Scientist: I have a nanobody and a target to discuss. The target is a PRC-barrel domain-containing protein from Methanosarcinales, possibly just one domain of it.
Target sequence: MRAELTSLFGLNVYTNAGVYVGKLQDLVIDIEDQKITGLAISDINRELFDLTSRGVIIPYRWVITAADIIIVRDVIQRYKKRKED
Starting nanobody: QVQLQESGGGLVQTGGSLRLSCKASGRTFSIFGNAWSRQAPGKQREFVASISKVTGSTYYSGSVKGRFTVSRDNAKETVYLQMNDLKPEDSAVYYCAAFTADYRDGWLWPSDYWGRGTQVTVSS

Predicted complex (target, then binder):
């Protein structure tokens, strides 16, 4: 999947419950293992992430589908009410 | 970085009760919440209950709401699932999870860790 990695950038990311997460900005790669390990998601839905971060790095193993949109496991909602520091 | 061990499973009669425990070890300070899932033979793993470590908020699947209670002992880093009014449909391997997050490089880095599971069998 050589040139097609760039076709994923800018795609909207949703949970499989239909909740908007944000936009794919970049990929995280483990160079030693030559594997994608994460999705760097920007423009994040602040109803899910009550944090001041630039964005969230979703583990790649949470991805269900990556086509015209990216669908991830609905575990992200558990971070929605995290402690504010 | 987080290890989880479930216990408390076993055989119980319909209408009975059982309490599952899940002890966390390792980098437990990074845990933001916990969950229970279950898997019956030939079925997909399904969500049961979750609890926030920070707020104490709890969430339940429709099939267990009103019968199961999830709780946490923060001092022991242990999560419990109190299961009341058990039904044969509740028979499954129950898995606990810890959801972690690190903040680094300006990004939030969430992850999940799962235990090996404990068998619950509800007899008619």
């Amino acid at each position: 999947m050589r040139a097609e990695l760039t076709s994923l950038f800018g795609l909207n990311v949703y949970t499989n419950a239909g909740v908007y997460v944000g936009k794919l900005q970049d990929l995280v790669i483990d160079i030693e293992d030559q594997k994608i390990t994460g999705l760097a998601i920007s423009d994040i839905n602040r109803e899910l992430f009550d944090l001041t971060s630039r964005g969230v790095i979703i583990p790649y193993r949470w991805v269900i589908t990556a086509a015209d949109i990216i669908i991830v496991r609905d575990v992200i909602q558990r971070y929605k009410k995290r402690k504010e520091d | 970085q987080v290890q989880l061990q479930e216990s408390g499973g076993g055989l119980v009669q319909t209408g009975g009760s059982l309490r599952l425990s899940c002890k966390a070890s390792g980098r437990t300070f990074s845990i933001f919440g916990n969950a229970w899932s279950r898997q019956a033979p030939g079925k997909q793993r399904e969500f049961v209950a979750s609890i926030s470590k920070v707020t104490g908020s709890t969430y339940y699947s429709g099939s267990v709401k009103g019968r199961f209670t999830v709780s946490r002992d923060n001092a022991k880093e242990t999560v419990y699932l109190q299961m009341n009014d058990l039904k044969p449909e509740d028979s499954a391997v129950y898995y606990c999870a810890a959801f972690t997050a690190d903040y680094r490089d300006g990004w939030l880095w969430p992850s999940d860790y799962w235990g090996r599971g404990t068998q619950v069998t509800v007899s008619s």

Colleague: Both chains are numbered sequentially from the first residue shown, so these aren't standard antibody numbers. Keep in mind that every structure and every effect on binding here comes from computation; nothing has been measured at the bench.

Scientist: What does the site look like?

Colleague: It is greasy with a basic rim. The target offers apolar residues on strands (V28, A40, V56, I57, I58), with F49, L51, W62, V75, I76 and Y79 nearby. Around them sit R54, R61, R73, R78, K80 and R82. In the starting model the binder's CDR3 does most of the work: W107, L108 and W109 lie against the strands, and D112 pairs with R61 and R73. F32 in CDR1 reaches Y79.

Scientist: Take F32Y with P110F. In the binder, F32 packs on the target's Y79, and P110 touches V56, W62 and Y79. Does this variant lose affinity for the target?

Colleague: No, it is predicted to gain affinity, by a large margin. F110 now reaches F49, V56, I58, W62 and I76, and its backbone bonds with that of I57. Y32 stays on Y79, and its side chain hydrogen-bonds to the backbone of V75. A large aromatic ring probably fills this apolar area better than proline, though the two mutations aren't separated. Both enter the parent sequence.

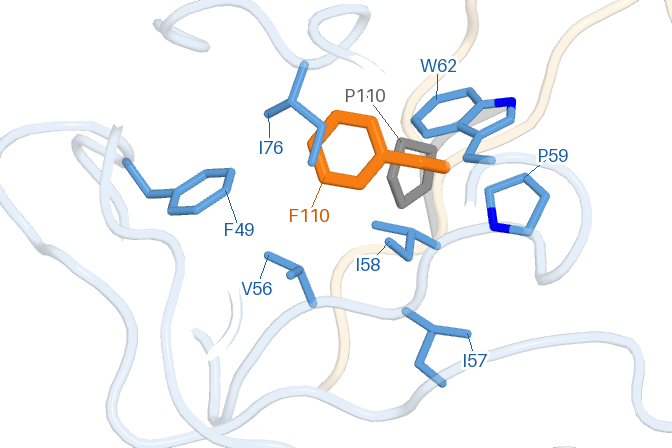
Close-up of P110F, with the old side chain in gray, the new one in orange and the target's F49, V56, I57, I58, P59, W62 and I76 in blue. Here and below, any dashes link polar atoms that lie close in one sampled model; a bond that most other predictions lack is treated as absent in the text.

Scientist: Next, Y103N with W107A, both in CDR3. Y103 packs on S53, while W107 covers A40, R54, G55, V56 and I57. Should this be considered a gain-of-binding variant?

Colleague: No, the model expects a large loss of binding. N103 hydrogen-bonds to S53, but A107 only grazes G55 and I57. The likely reason is the lost apolar surface of the tryptophan, although Y103N came along with it. The parent sequence stays as it was.

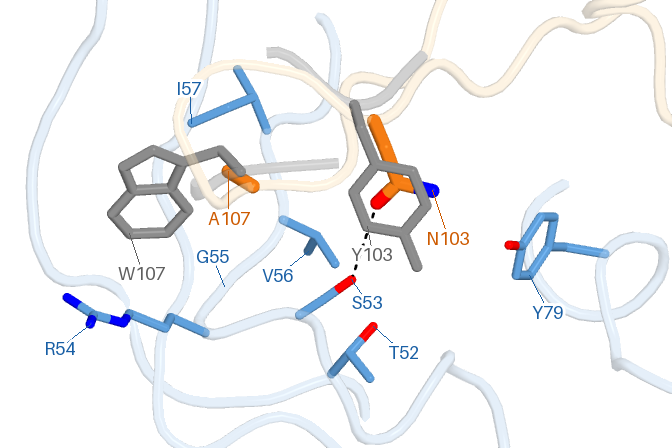
Close-up of Y103N and W107A beside the target's T52, S53, R54, G55, V56, I57 and Y79.

Scientist: Now F29S in CDR1 with F99W in CDR3. F29 has no lasting contact with the target, and F99 packs on V75. Would this variant hurt the binder's grip on the target?

Colleague: No, it is predicted to improve it, clearly though less dramatically than the first variant. S29 still touches nothing, while W99 covers both V75 and R78. The larger aromatic surface plausibly helps, but F29S can't be ruled out as a contributor. Both mutations join the parent sequence.

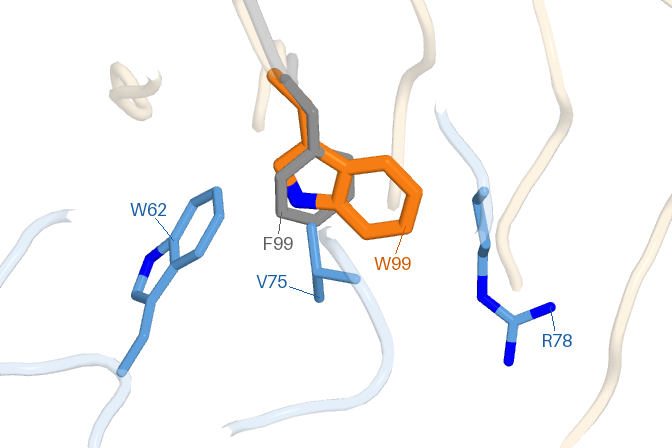
Close-up of F99W beside the target's W62, V75 and R78.

Scientist: What about W99D with D112E? W99 now packs on V75 and R78; D112 has a salt bridge with R61 and both bonds to and packs on W62. Does this variant lose affinity for the target?

Colleague: Yes, a large loss of affinity is predicted. D99 gains a salt bridge with R78 and still touches V75. E112 keeps the one with R61 but drops W62. Charge pairing apparently doesn't make up for the lost aromatic and W62 contacts, and the shares of the two mutations remain unknown. The parent sequence is unchanged.

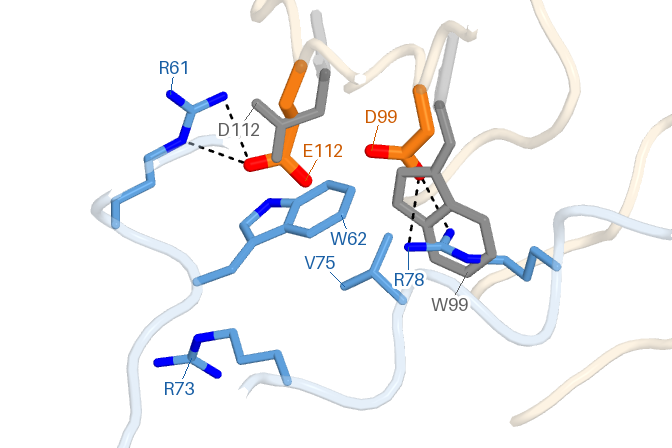
Close-up of W99D and D112E beside the target's R61, W62, R73, V75 and R78.

Scientist: Then F110I with S111A. F110 packs on F49, V56, I58, W62, I76 and Y79; S111 lies loosely near P59, R61 and W62. Should this be considered a gain-of-binding variant?

Colleague: No, it is predicted to lose binding, heavily. I110 keeps F49, V56, I58, W62 and the backbone bond to I57, but leaves I76 and Y79. A111 stays near P59 only. Isoleucine is apolar but smaller and not aromatic, which may be the problem; S111A is a possible contributor. The parent sequence stands.

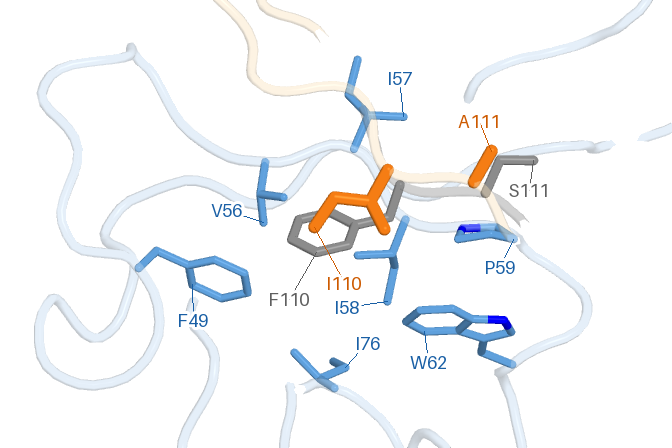
Close-up of F110I and S111A beside the target's F49, V56, I57, I58, P59, W62 and I76.

Scientist: Consider Y103V with S111G. Y103 rests on S53, and S111 has only those loose contacts. Would this variant hurt the binder's grip on the target?

Colleague: No, predicted binding holds about steady. V103 has no lasting contact, and G111 stays loosely near P59 and W62. The original side chains probably contribute little here. With no gain, the parent sequence is kept.

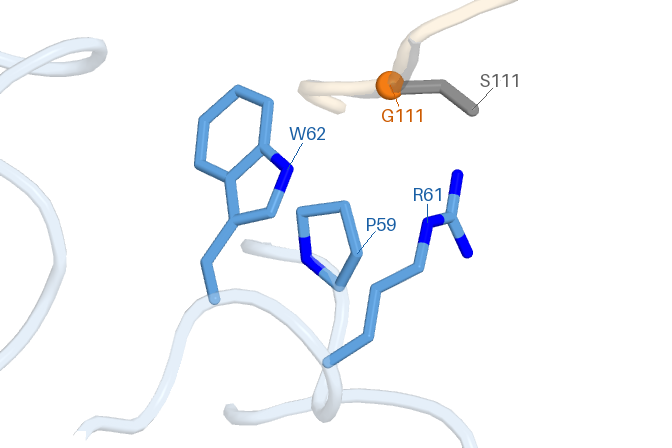
Close-up of S111G beside the target's P59, R61 and W62.

Scientist: L108V with W109A, then. L108 packs on L51, V56 and Y79 and shares backbone bonds with G55 and I57; W109 packs on V28 and I57. Does this variant lose affinity for the target?

Colleague: Yes, a plain loss of affinity is predicted. V108 keeps the backbone bonds and L51, but not V56 or Y79. A109 merely skims I57. Less apolar surface is buried, which fits the loss, but the pair can't be divided. The parent sequence remains.

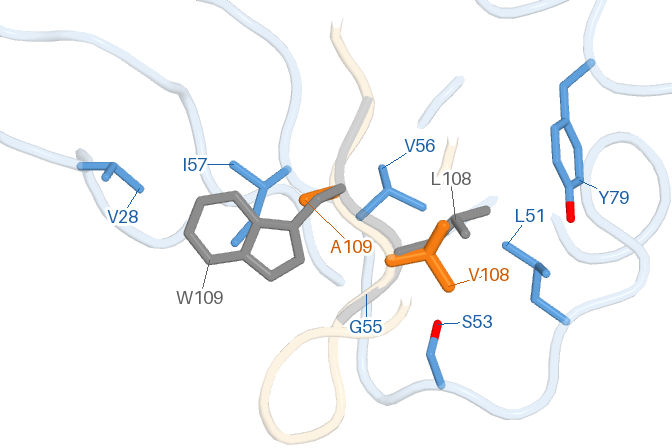
Close-up of L108V and W109A beside the target's V28, L51, S53, G55, V56, I57 and Y79.

Scientist: And G106D with L108G? G106 bonds backbone to backbone with R54, and L108 makes the contacts just described. Should this be considered a gain-of-binding variant?

Colleague: No, the prediction is again a plain loss of binding. D106 packs on S53 and R54 and adds a side-chain bond to R54's backbone. G108 retains its backbone bonds but has no side chain for L51, V56 or Y79. That missing apolar contact is a likely cause, with G106D's share unclear. The parent sequence doesn't change.

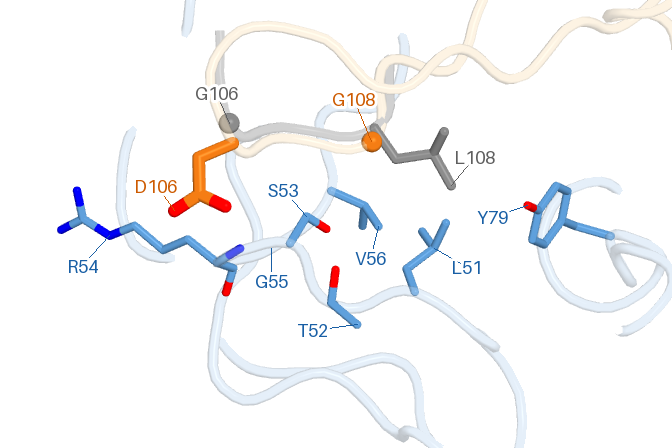
Close-up of G106D and L108G beside the target's L51, T52, S53, R54, G55, V56 and Y79.

Scientist: Try Y32V with W99Q. Y32 packs on R78 and Y79 and bonds to the backbone of V75; W99 covers V75 and R78. Would this variant hurt the binder's grip on the target?

Colleague: Yes, it is predicted to weaken binding greatly. The modelled binder shifts on the target, leaving V32 against Q77 and Q99 against W62. Two aromatic side chains are gone at once, a plausible reason, though neither is tested alone. The parent sequence holds.

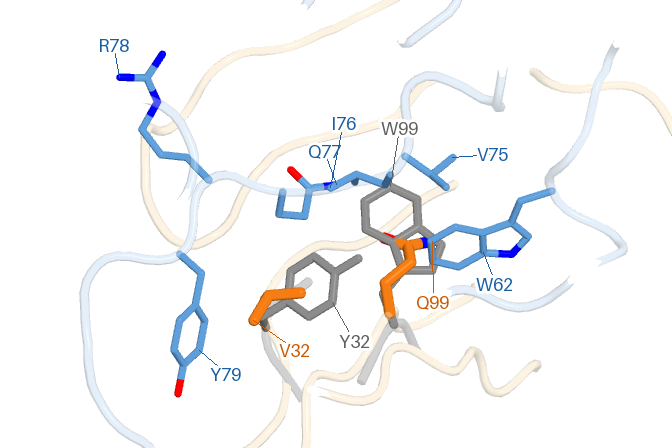
Close-up of Y32V and W99Q beside the target's W62, V75, I76, Q77, R78 and Y79.

Scientist: Y32D with Y59M also touches that side. Y32 has the contacts you just heard, and Y59 in CDR2 packs on R78. Does this variant lose affinity for the target?

Colleague: Yes, a large loss of affinity is predicted, and the binder shifts again. D32 bonds to and packs on Y79 but leaves V75 and R78, while M59 moves to D74. Aspartate lacks the ring that lay on this surface, a likely factor, but Y59M may matter too. The parent sequence stays.

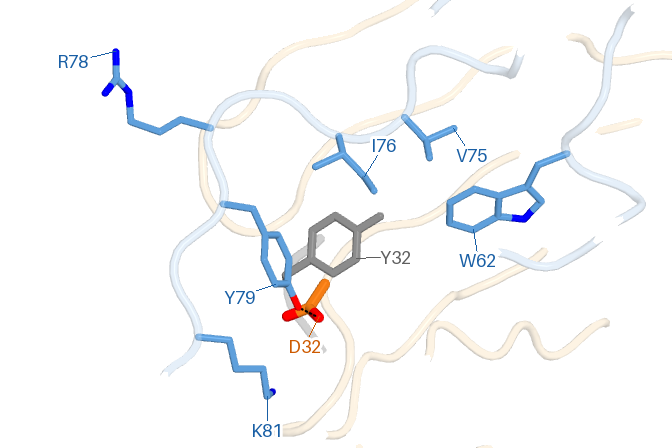
Close-up of Y32D beside the target's W62, V75, I76, R78, Y79 and K81.

Scientist: Y32F with V54S is gentler on paper. It removes the hydroxyl that bonds to V75's backbone, and V54, in CDR2, packs on K80. Should this be considered a gain-of-binding variant?

Colleague: No, binding is predicted to be about neutral. F32 still packs on R78 and Y79, and S54 just brushes K80 and R82. This suggests the ring at 32 matters more than its hydroxyl. The parent sequence is retained.

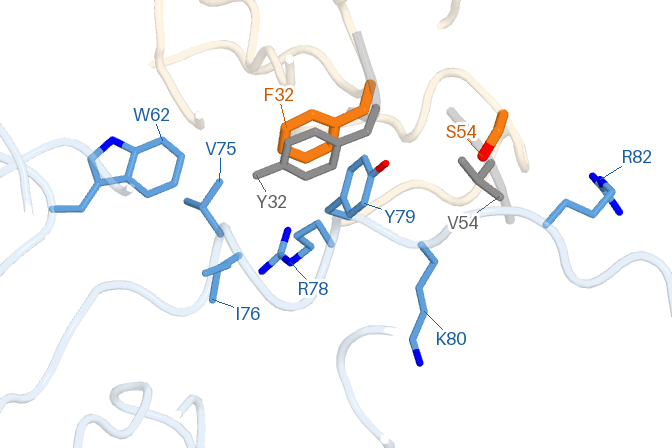
Close-up of Y32F and V54S beside the target's W62, V75, I76, R78, Y79, K80 and R82.

Scientist: V54S again, now with S111G. V54 packs on K80, and S111 is only loosely placed. Would this variant hurt the binder's grip on the target?

Colleague: No, the model has binding holding roughly steady. S54 makes no lasting contact, G111 stays near P59 and W62, and Y103 picks up D50. The contact between V54 and K80 is probably worth little. The parent sequence carries on.

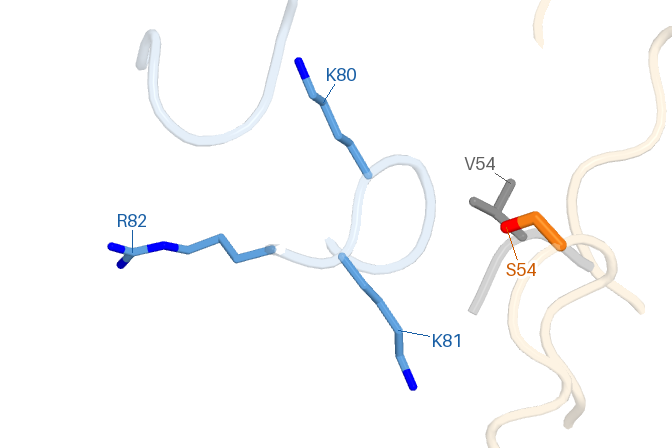
Close-up of V54S beside the target's K80, K81 and R82.

Scientist: G106E with S111G, then. G106 has its backbone bond with R54, and S111 is as before. Does this variant lose affinity for the target?

Colleague: Yes, a large loss of affinity is predicted. E106 keeps the backbone bond, but the binder shifts and Y32 loses V75 and R78. S111G was neutral in two other pairings, so suspicion falls on G106E. The contacts don't show why a glutamate near an arginine should do harm. The parent sequence is kept.

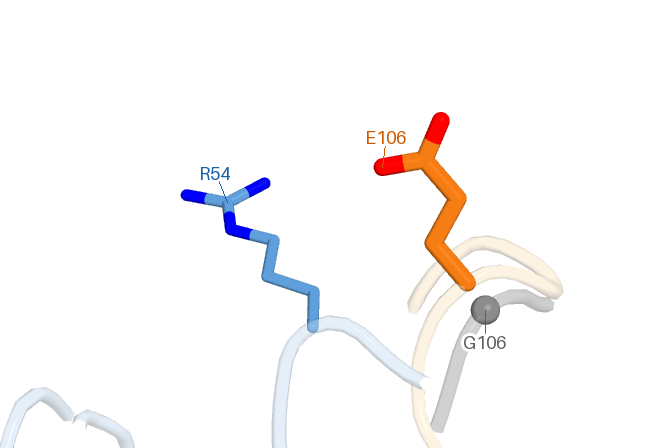
Close-up of G106E beside the target's R54.

Scientist: What of the opposite charge, G106R, with Y32V? G106 bonds to R54's backbone; Y32 packs on R78 and Y79 and bonds to V75's backbone. Should this be considered a gain-of-binding variant?

Colleague: No, it is predicted to lose binding, by a large margin. R106 keeps the backbone bond but puts a positive charge close to R54, and V32 touches only Y79. Repulsion between like charges may contribute, as may the lost ring at 32. The parent sequence stands.

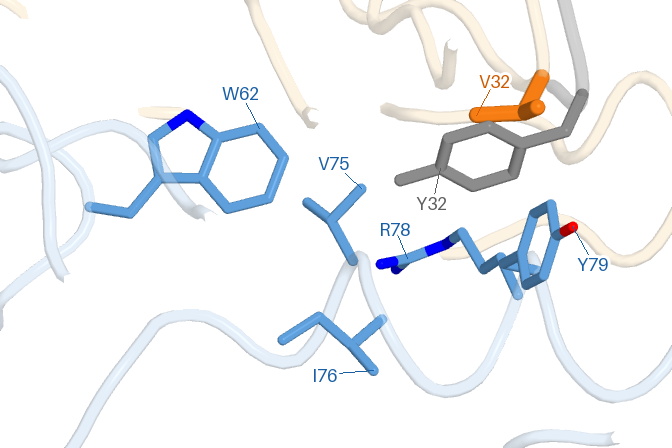
Close-up of Y32V beside the target's W62, V75, I76, R78 and Y79.

Scientist: Now two tryptophans, V54W and G106W. V54 packs on K80, and G106 has only its backbone bond with R54. Would this variant hurt the binder's grip on the target?

Colleague: No, predicted binding stays about level. W54 packs on K81, and W106 packs on R54 while keeping the backbone bond. T55 loses K80, which may offset the new contacts. The parent sequence is unchanged.

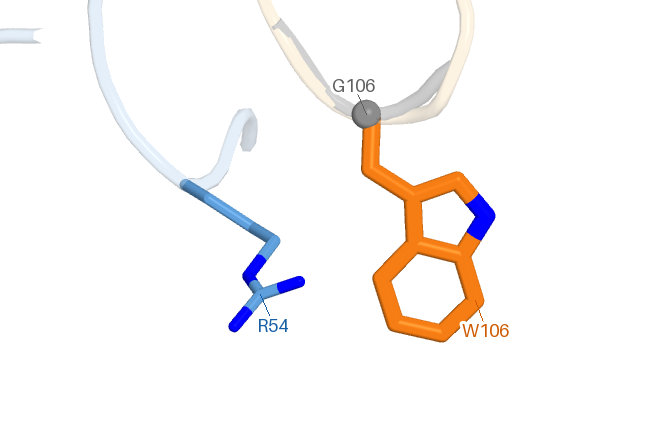
Close-up of G106W beside the target's R54.

Scientist: And G106Q with W107Y? G106 bonds to R54, while W107 packs on A40, R54, G55, V56 and I57. Does this variant lose affinity for the target?

Colleague: No, affinity is predicted to be about the same. Y107 holds R54, G55, V56 and I57, giving up A40, and Q106 packs on R54. Tyrosine probably suffices because it is still a large aromatic. The parent sequence is not replaced.

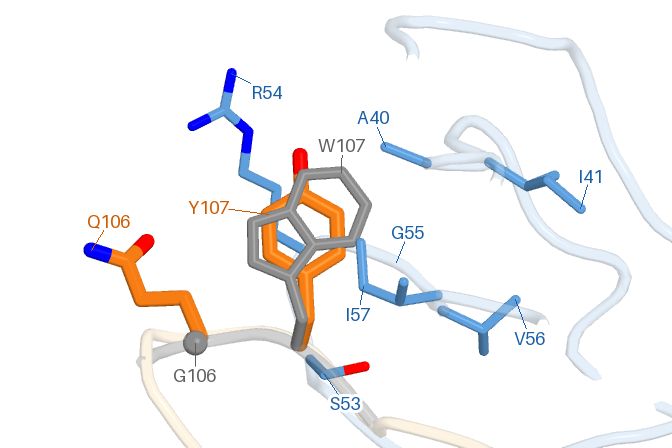
Close-up of G106Q and W107Y beside the target's A40, I41, S53, R54, G55, V56 and I57.

Scientist: Which sequence does that leave as the best?

Colleague: The one carrying F32Y, P110F, F29S and F99W, predicted to bind far better than the start, with moderate confidence in its modelled interface.
Final nanobody: QVQLQESGGGLVQTGGSLRLSCKASGRTSSIYGNAWSRQAPGKQREFVASISKVTGSTYYSGSVKGRFTVSRDNAKETVYLQMNDLKPEDSAVYYCAAWTADYRDGWLWFSDYWGRGTQVTVSS

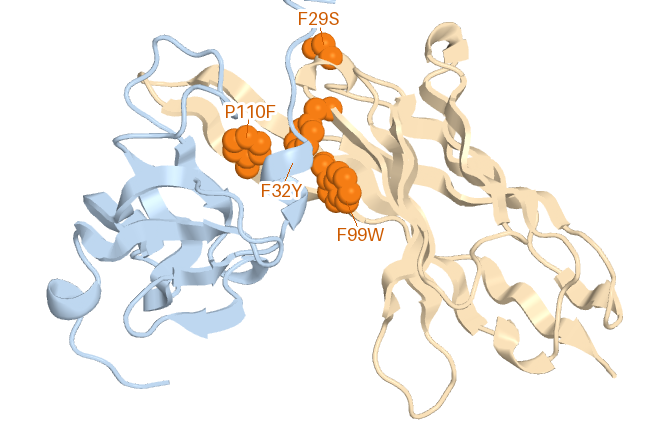
The whole final complex, with the target in pale blue, the binder in pale orange and the side chains that differ from the start as orange spheres.

Scientist: So what does this target want from a binder?

Colleague: The predictions favor broad aromatic and apolar side chains from CDR3. Position 110 wants a large aromatic against F49, V56, I58, W62 and I76; isoleucine looks too small. Position 107 wants tryptophan or tyrosine over G55, V56 and I57, not alanine. Leucine at 108 and tryptophan at 109 look worth keeping, though their trimming was only tested in combinations.

On the V75, R78 and Y79 side, position 32 wants an aromatic ring, with or without the hydroxyl, and 99 seems to favor tryptophan. Valine or aspartate at 32, and aspartate or glutamine at 99, all appear in losing pairs. Keeping D112 for R61 and W62 is sensible, but its swap to glutamate was never isolated.

Position 106, beside R54, tolerates glutamine or tryptophan. Charge of either sign is best avoided there: glutamate is the clearest case, while aspartate and arginine came with other damaging changes. Positions 54, 103 and 111 look forgiving, so they are poor places to expect large gains from the kinds of changes tried here.